# Fitting a Minibinder to a TrmH Family RNA Methyltransferase

A surface that mixes hydrophobic side chains with polar groups poses a chemical problem: a binder must cover the former without stripping water from the latter and leaving them unpaired. This site on a TrmH family RNA methyltransferase, from Bacteria candidate phyla, is such a surface, built from helices and an adjoining loop.

Target sequence: MKSAVLLPDIRSGWNVGSFFRTADSLGIDQIFLSGFTPKPPHKEISKTALDADIFVPWSYFNNSIECATLLKERGYSLVAMELTDDAISLEKFTFPKNACLVMGNEITGVSKEMLELCDSVVFIPMKGGKQSMNVSIAGSLGMWEMVKSVKI

Starting 63-residue minibinder: SREEAYRAAGISRELFMLFALQAGPVGADKYREDIISYLGLEDDPELARRFMRALREAAEELR

The two are predicted to dock like this:
């Protein structure tokens, strides 16, 4: 049973490093970086990853759609974090075995083309007035729920 | 206490520590609005302040 995260087109190395630190803490098996996402070694990544970018396995693909396609061929179920008409509340969603959480660009979210490849879409309900959440915090919640669903 | 703060906010110790882990490298205040809104604490500013104090302390321990 595998858990992974795909990070297409993340702008901030601070956010990427936070993903690494969370993944290390939760025991995520692999991070996939794609598009213009900064990759280790990177100054901003180092500041937030605190060595997690050394310990968590990761790969880089310059084309995000090709990456996602390969992951599906490897048996991953892709679960996008995005607010869409069909999205399921993260708290109500049960992650499948061999899940890969797909996060989106800080401003534009997960592209329509990427969403068409994803098997499921989840969102984080906000109890207060904010409409959106920082991608690294959202990713932490997504990873936590993914690991919770896989571990019994 | 720390436990009183996160229990009153309606989350487990594990989720609280996940937030603290995220906040450690950058400081808890960076994510204040996101976390407060996610938890719905805008309507209870005293609990919000207690929660953020507890989170700040936990984040410093994890730096």
């Amino acid at each position: 049973m595998k858990s992974a995260v795909l990070l297409p087109d993340i702008r901030s190395g601070w956010n990427v490093g936070s993903f690494f630190r969370t993944a290390d803490s939760l025991g995520i098996d692999q991070i996939f970086l794609s598009g213009f996402t900064p990759k280790p070694p990177h100054k901003e990544i180092s500041k937030t990853a605190l060595d997690a970018d050394i310990f968590v396995p990761w790969s880089y693909f310059n084309n995000s759609i090709e990456c996602a396609t390969l992951l599906k061929e490897r048996g991953y179920s892709l679960v996008a974090m995005e607010l869409t008409d069909d999205a399921i509340s993260l708290e109500k969603f049960t992650f499948p075995k061999n899940a890969c959480l797909v996060m989106g660009n800080e401003i534009t979210g997960v592209s329509k083309e990427m969403l068409e490849l994803c098997d499921s879409v989840v969102f984080i309900p906000m109890k207060g007035g904010k409409q959106s959440m920082n991608v690294s915090i959202a990713g932490s919640l997504g990873m936590w729920e993914m690991v919770k669903s896989v571990k019994i | 206490s720390r436990e009183e703060a996160y229990r009153a906010a309606g989350i487990s110790r594990e989720l609280f520590m996940l937030f603290a882990l995220q906040a450690g490298p950058v400081g808890a205040d960076k994510y204040r609005e996101d976390i407060i809104s996610y938890l719905g604490l805008e309507d209870d500013p005293e609990l919000a302040r207690r929660f953020m104090r507890a989170l700040r302390e936990a984040a410093e321990e994890l730096r």

All structures and changes in binding described here are computational predictions rather than experimental observations.

The binder's second helix lies against target Leu26, Ile137, Ser140, Leu141 and Trp144, and the loop after it reaches target Trp14 and Thr48. Its third helix follows the target loop from Ile124 to Asn134. Each mutant is compared with the parent, the best design up to that point.

## The binder's loops and flanking helices

The first mutant combines Val26→Gln with Asp34→Asn, and predicted affinity decreases sharply. In the parent, binder Val26 rests against target Trp14. Asp34, in the third helix, forms a salt bridge with target Lys130, contacts Met133 and hydrogen-bonds to the backbone of Asn134. The mutant cannot be placed reliably on the target. Losing the negative charge is a plausible cause, but either edit could contribute.

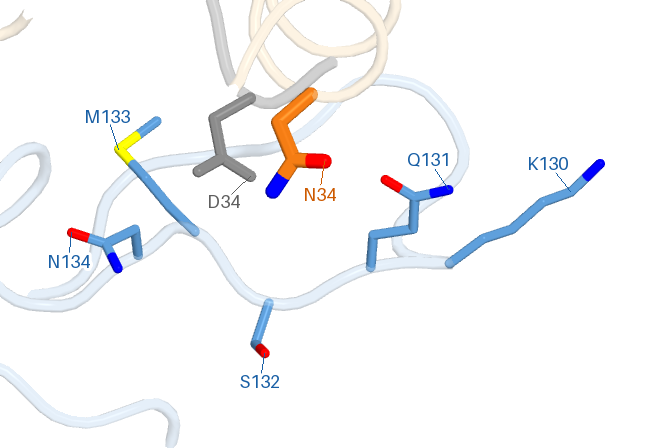
Asp34→Asn, with the old side chain in gray, the new one in orange and target residues Lys130 through Asn134 in blue. The close-ups each come from a single predicted structure, whose polar contacts are dashed; some don't hold up in repeat predictions, and the text doesn't count them.

Leu15→Ile with Glu42→Leu is predicted to be deleterious. In the second helix, Ile15 keeps the contact with target Trp144 and adds Leu141. At binder loop position 42, leucine still meets target Gly128 but cannot reproduce glutamate's hydrogen bond to the Gly129 backbone. Binder Tyr31 also loses its hydrogen bond to target Ser136. The polar losses may outweigh the added packing.

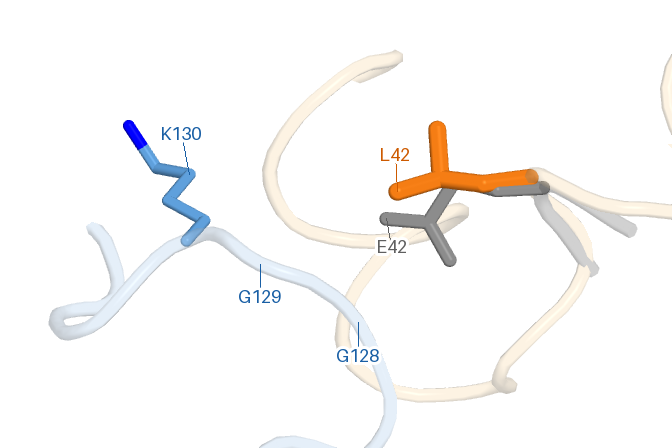
Glu42→Leu beside target Gly128, Gly129 and Lys130.

With Phe19→Leu alone, computed binding goes down. The phenylalanine ring extends from the second helix to lie against target Leu141, which the smaller leucine only grazes. Both side chains are hydrophobic, so the position appears to need reach or shape as well as nonpolar character.

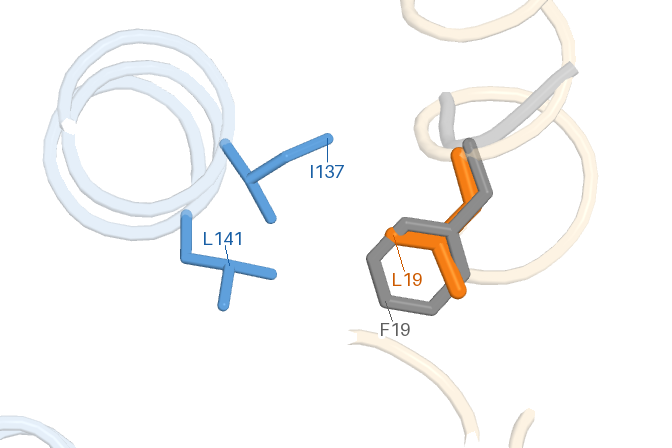
Phe19→Leu beside target Ile137 and Leu141.

Lys30→Glu, in the third helix, is predicted to be neutral. Neither side chain holds a lasting contact with the target, which probably explains why reversing the charge is tolerated. Elsewhere, binder Glu33 and Asp34 gain packing against target Lys130, while binder Leu18 loses touch with target Leu26. The edit is not retained.

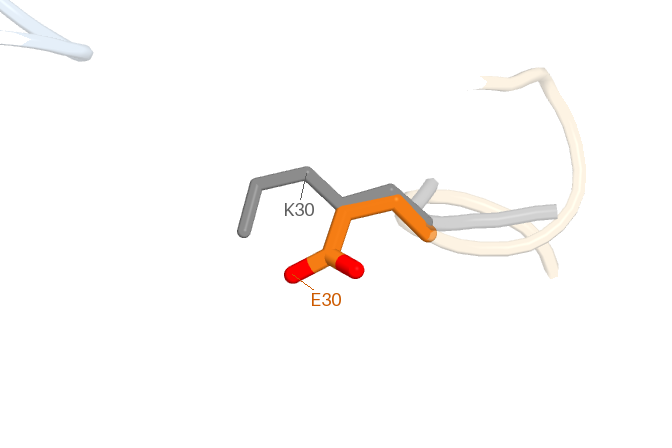
Lys30→Glu, with no target residue near enough to be drawn.

For Pro25→Ala with Ser37→Asp, predicted affinity is lower. Binder Pro25 sits against target Thr48, whereas alanine merely brushes Arg21, Lys47 and Thr48. In the third helix, Asp37 preserves serine's hydrogen bonds to the target backbone from Lys127 to Lys130 and adds contact with Met126. Binder Gln22, Val26 and Tyr31 gain interactions too, so the contacts do not readily explain the result. A more flexible binder loop or the cost of desolvating aspartate could be responsible.

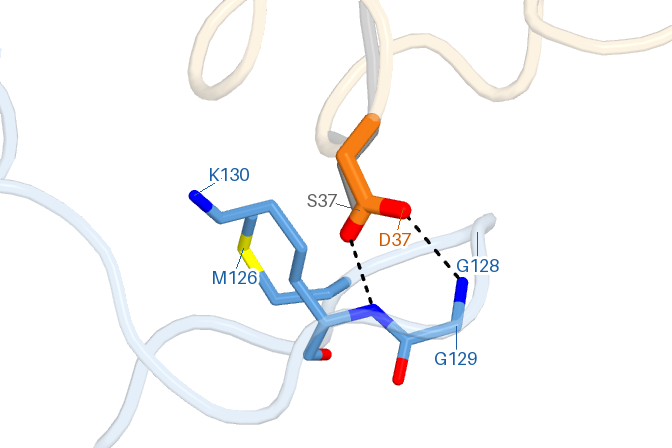
Ser37→Asp beside target Met126, Gly128, Gly129 and Lys130.

## The target loop and the surface around Arg21

Asp34→Leu is predicted to be strongly deleterious. Leucine can replace neither the salt bridge to target Lys130 nor the hydrogen bond to the Asn134 backbone, and no dependable bound arrangement emerges. This single edit isolates the importance of binder Asp34. Together with the earlier asparagine-containing mutant, it suggests that the carboxylate itself matters.

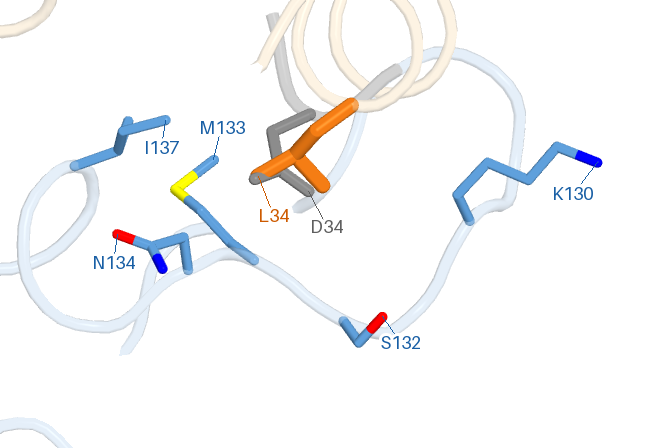
Asp34→Leu among target Lys130, Ser132, Met133, Asn134 and Ile137.

When Leu21→Tyr accompanies Val26→Gln, computed binding goes down. In the second helix, Tyr21 retains leucine's contact with target Arg21 and also reaches Ser25. Binder Gln26, however, gives up target Trp14 and finds no steady partner. Binder Pro25 leaves target Thr48, and the backbone of binder Leu62 loses its hydrogen bond to target Arg21. A loosened binder loop is a reasonable explanation, although the tyrosine may share the blame.

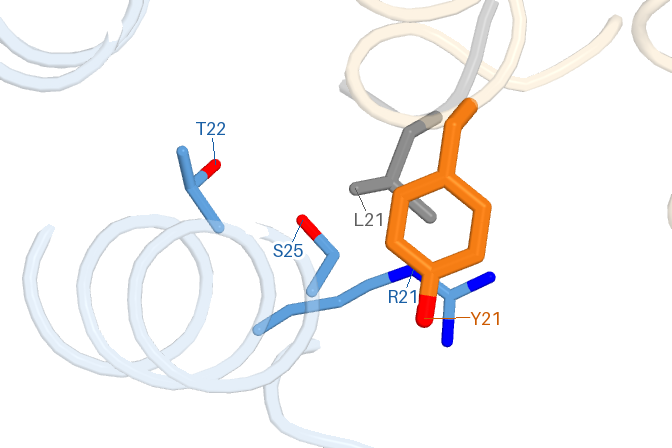
Leu21→Tyr beside target Arg21, Thr22 and Ser25.

The next mutant carries Tyr38→Trp and Glu42→Leu, and its predicted affinity is lower. Tryptophan, in the third helix, meets the same target residues as tyrosine: Ile124, Met126, Met133 and Leu141. Binder Leu42 again lacks the hydrogen bond to target Gly129, and binder Ser37 loses its bonds to the target backbone at Gly129 and Lys130. The larger ring may disturb the fit, but both mutants containing Leu42 fall below the parent, which also casts suspicion on that edit.

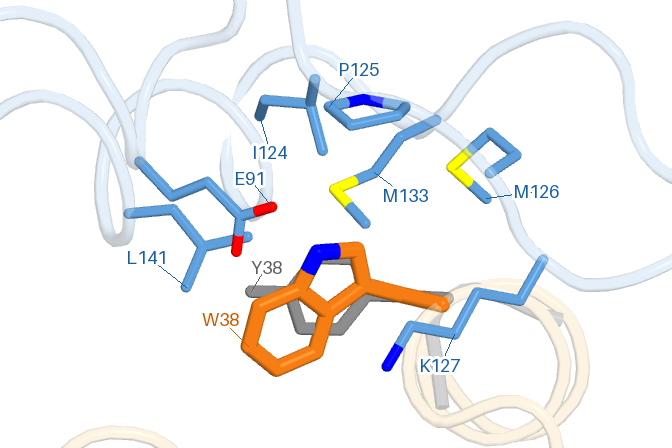
Tyr38→Trp among target residues including Ile124, Met126, Met133 and Leu141.

## The patches around target Trp144 and Trp14

Ser12→Met makes computed binding go down steeply. The serine lies in a binder loop and has only glancing contact with target Trp144. The mutant has no trustworthy placement, and so faint an original contact does not explain so large an effect. One possibility is that serine helps to start the second helix, a role for which methionine is poorly suited.

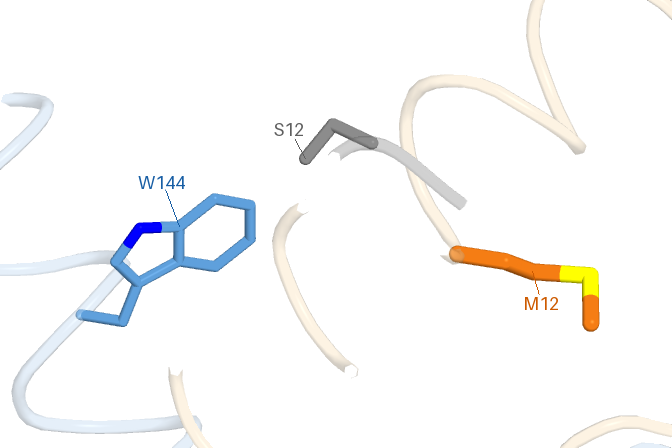
Ser12→Met near target Trp144, with the mutant laid onto the parent's pose.

With Leu18→Asn, predicted affinity is far lower. Leu18 projects from the second helix into a patch formed by target Leu26, Ser140 and Trp144, while the mutant's position on the target is uncertain. An amide here would probably pay to shed water while supplying little of leucine's hydrophobic packing.

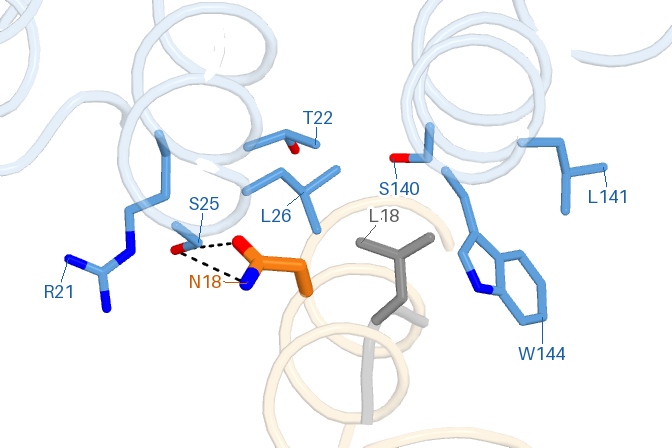
Leu18→Asn among target residues including Leu26, Ser140 and Trp144.

Pairing Val26→Arg with Glu33→Leu is predicted to be highly deleterious. Position 33, in the third helix, only skims target Lys130 before and after. Binder Arg26 loses valine's contact with target Trp14, and binder Pro25 again parts from target Thr48. Every mutant with a long polar residue at position 26 fares worse, suggesting a preference for a compact nonpolar group, although each also carries another edit.

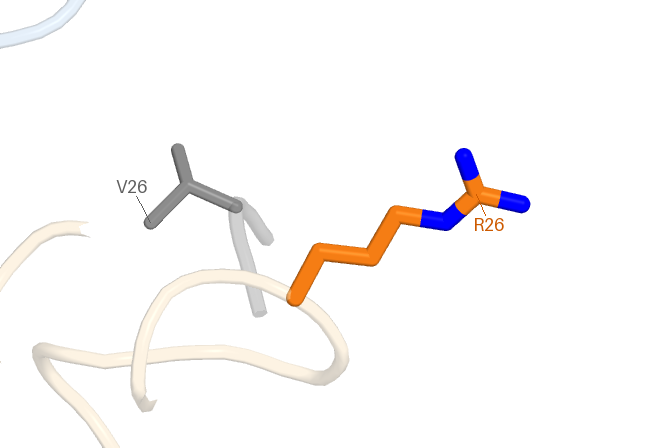
Val26→Arg, with the old binder laid onto the new pose and no target residue close enough to be drawn.

Predicted affinity decreases for Leu18→Met with Glu33→Val. Binder Met18 keeps target Ser140 but loses Leu26 and Trp144, while binder Val33 and Asp34 gain packing against target Lys130. Branched leucine seems to fill its patch better than flexible methionine does. The smaller penalty than with asparagine fits a need for hydrophobicity, though the second edit clouds the comparison.

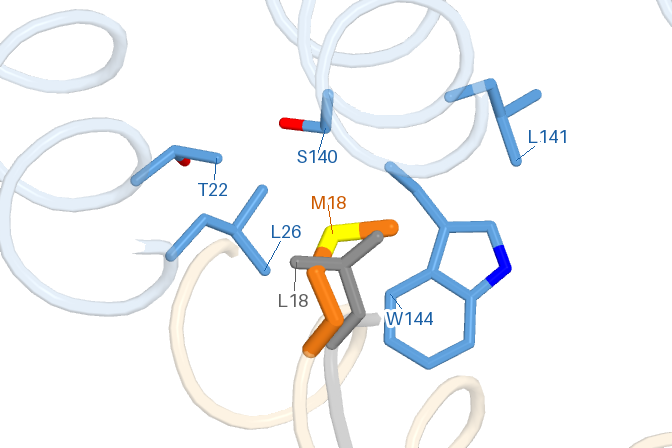
Leu18→Met among target Thr22, Leu26, Ser140, Leu141 and Trp144.

## Along the binder's third helix

Glu33→Lys leaves computed binding essentially unchanged. Either side chain makes only marginal contact with target Lys130. Reversing a charge near a lysine might seem costly, but these groups are probably too loosely associated for it to matter.

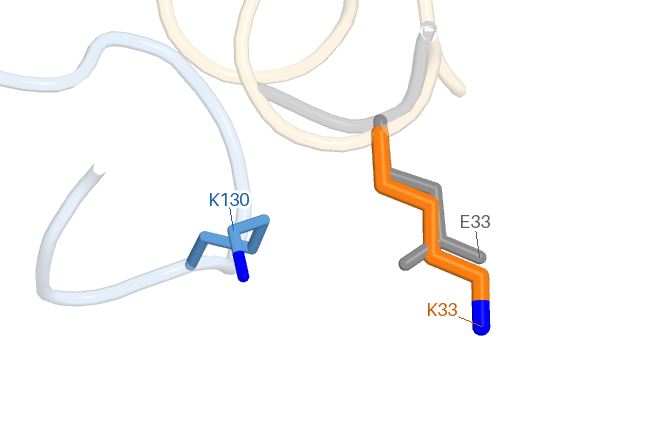
Glu33→Lys near target Lys130.

Tyr31→His is predicted to be neutral. Histidine preserves the ring's contacts with target Asn134 and Ile137 but loses the hydrogen bond to Ser136, so that bond appears dispensable. No edit so far has been carried forward, and the starting design remains the parent.

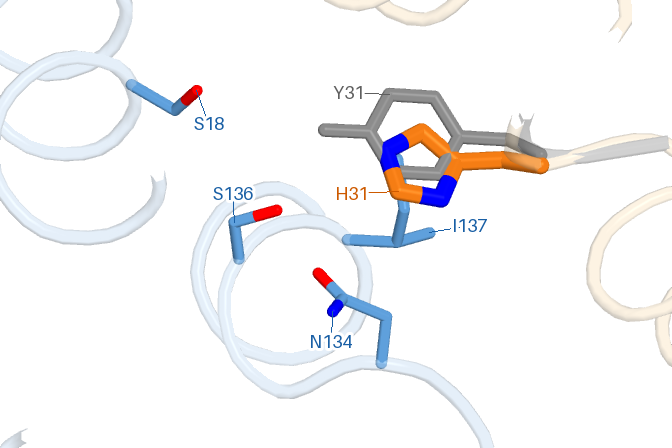
Tyr31→His beside target Ser18, Asn134, Ser136 and Ile137.

## The helical face and the binder's C terminus

With Leu15→Ile and Leu62→Gln together, predicted affinity increases greatly. Binder Ile15 again touches target Leu141 as well as Trp144. Binder Phe19 gains contact with target Ile137, while binder Tyr31 loses its bond to target Ser136. At the end of the fourth helix, residue 62 keeps its backbone hydrogen bond to target Arg21.

Closer hydrophobic packing and a more polar terminus may both help. Neither edit is tested alone, and Leu15→Ile gives the opposite outcome when paired with Glu42→Leu, so the credit belongs to the combination. This mutant becomes the parent.

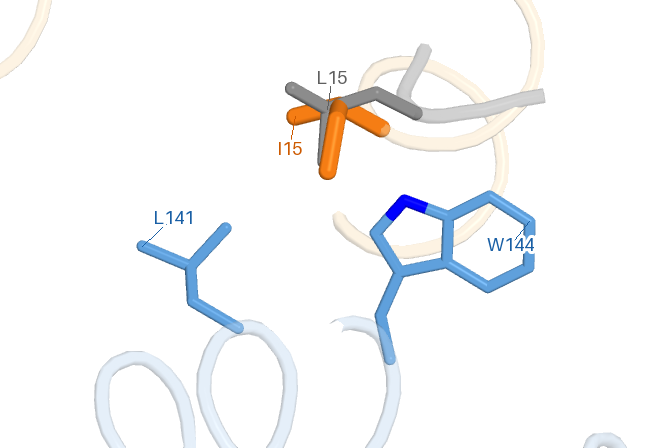
Leu15→Ile beside target Leu141 and Trp144.

On the new parent, Lys30→Glu leaves predicted affinity about the same. As before, neither residue engages the target steadily, and the lysine is kept.

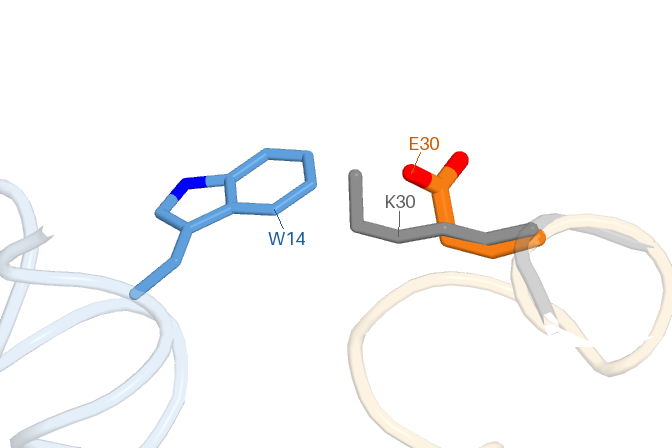
Lys30→Glu, shown with target Trp14.

Gln22→Val is predicted to be beneficial. In the parent, this second-helix glutamine hydrogen-bonds to target Thr22, Ser136, Ser140 and the backbone of Ser18, and lies against Ser136, Ile137 and Ser140. Valine keeps only the packing with target Ser136 and Ile137, so the contacts alone do not account for the gain. Buried hydrogen bonds may scarcely repay the cost of desolvating and immobilizing glutamine, a cost that a small nonpolar side chain largely avoids. The edit joins the parent.

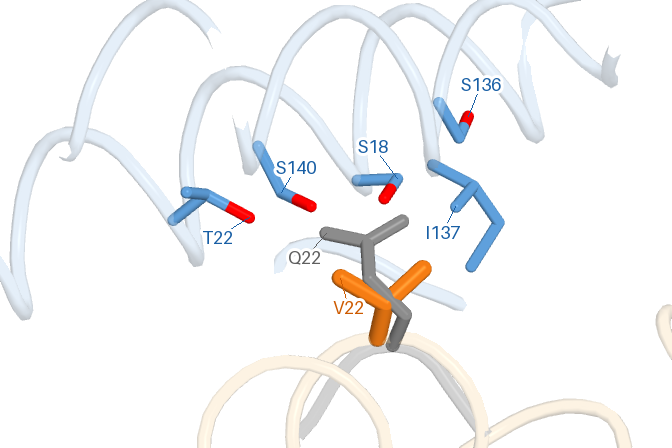
Gln22→Val among target Ser18, Thr22, Ser136, Ile137 and Ser140.

For Ile15→Met with Ile35→Val, computed binding goes down sharply. Binder Met15 still meets target Leu141 and Trp144. In the third helix, Val35 loses isoleucine's faint contact with target Ile137, while binder Asp34 gains packing against target Asn134. These small changes do not explain the large decrease. Methionine's flexibility or poorer packing within the binder could contribute, and neither edit is retained.

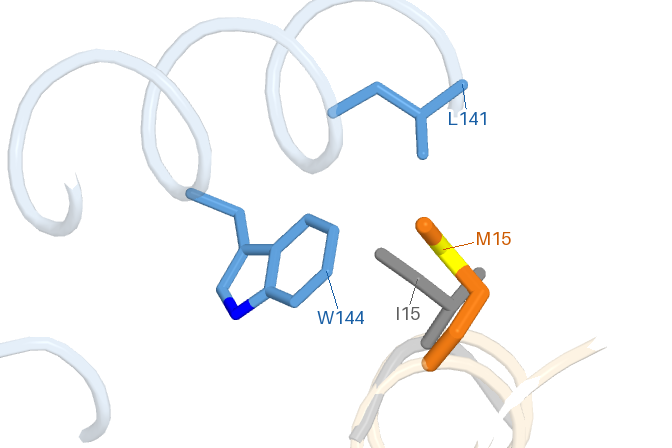
Ile15→Met beside target Leu141 and Trp144.

## The complete interface

The best design carries Leu15→Ile, Gln22→Val and Leu62→Gln. Its predicted affinity is far higher than that of the starting design, and its interface is modelled with confidence.

Final sequence: SREEAYRAAGISREIFMLFALVAGPVGADKYREDIISYLGLEDDPELARRFMRALREAAEEQR

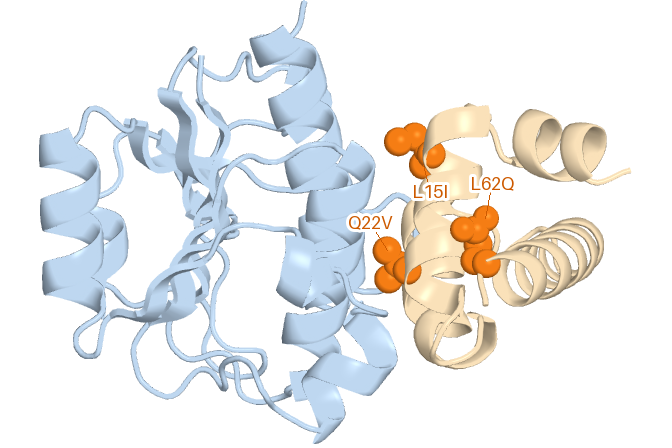
The final complex, with the target in pale blue, the binder in pale orange and the side chains of binder Ile15, Val22 and Gln62 as orange spheres.

Against the target's helices, the predictions favor closely fitted hydrophobic side chains. Binder Ile15 covers target Leu141 and Trp144, and binder Leu18 spans target Leu26, Ser140 and Trp144. The aromatic binder Phe19 reaches target Ile137 and Leu141, while the compact binder Val22 meets target Ser136 and Ile137. Nearby, binder Pro25 and Val26 hold their loop against target Thr48 and Trp14.

Along the target loop, the favored chemistry is more polar. The binder offers a carboxylate at position 34 to target Lys130, and its Ser37 and Glu42 hydrogen-bond to the target backbone. Binder Tyr38 covers the loop's nonpolar side chains. The predictions also favor keeping binder Ser12 and, in combination with Ile15, placing glutamine at position 62.

Binder positions 30 and 33 tolerate charge reversal, and position 31 accepts histidine. The clearest predicted liabilities are methionine at 12, a polar amide at 18, the smaller leucine at 19 and loss of the carboxylate at 34. Paired edits also argue against long polar side chains at 26, leucine at 42, and methionine at 15 together with valine at 35.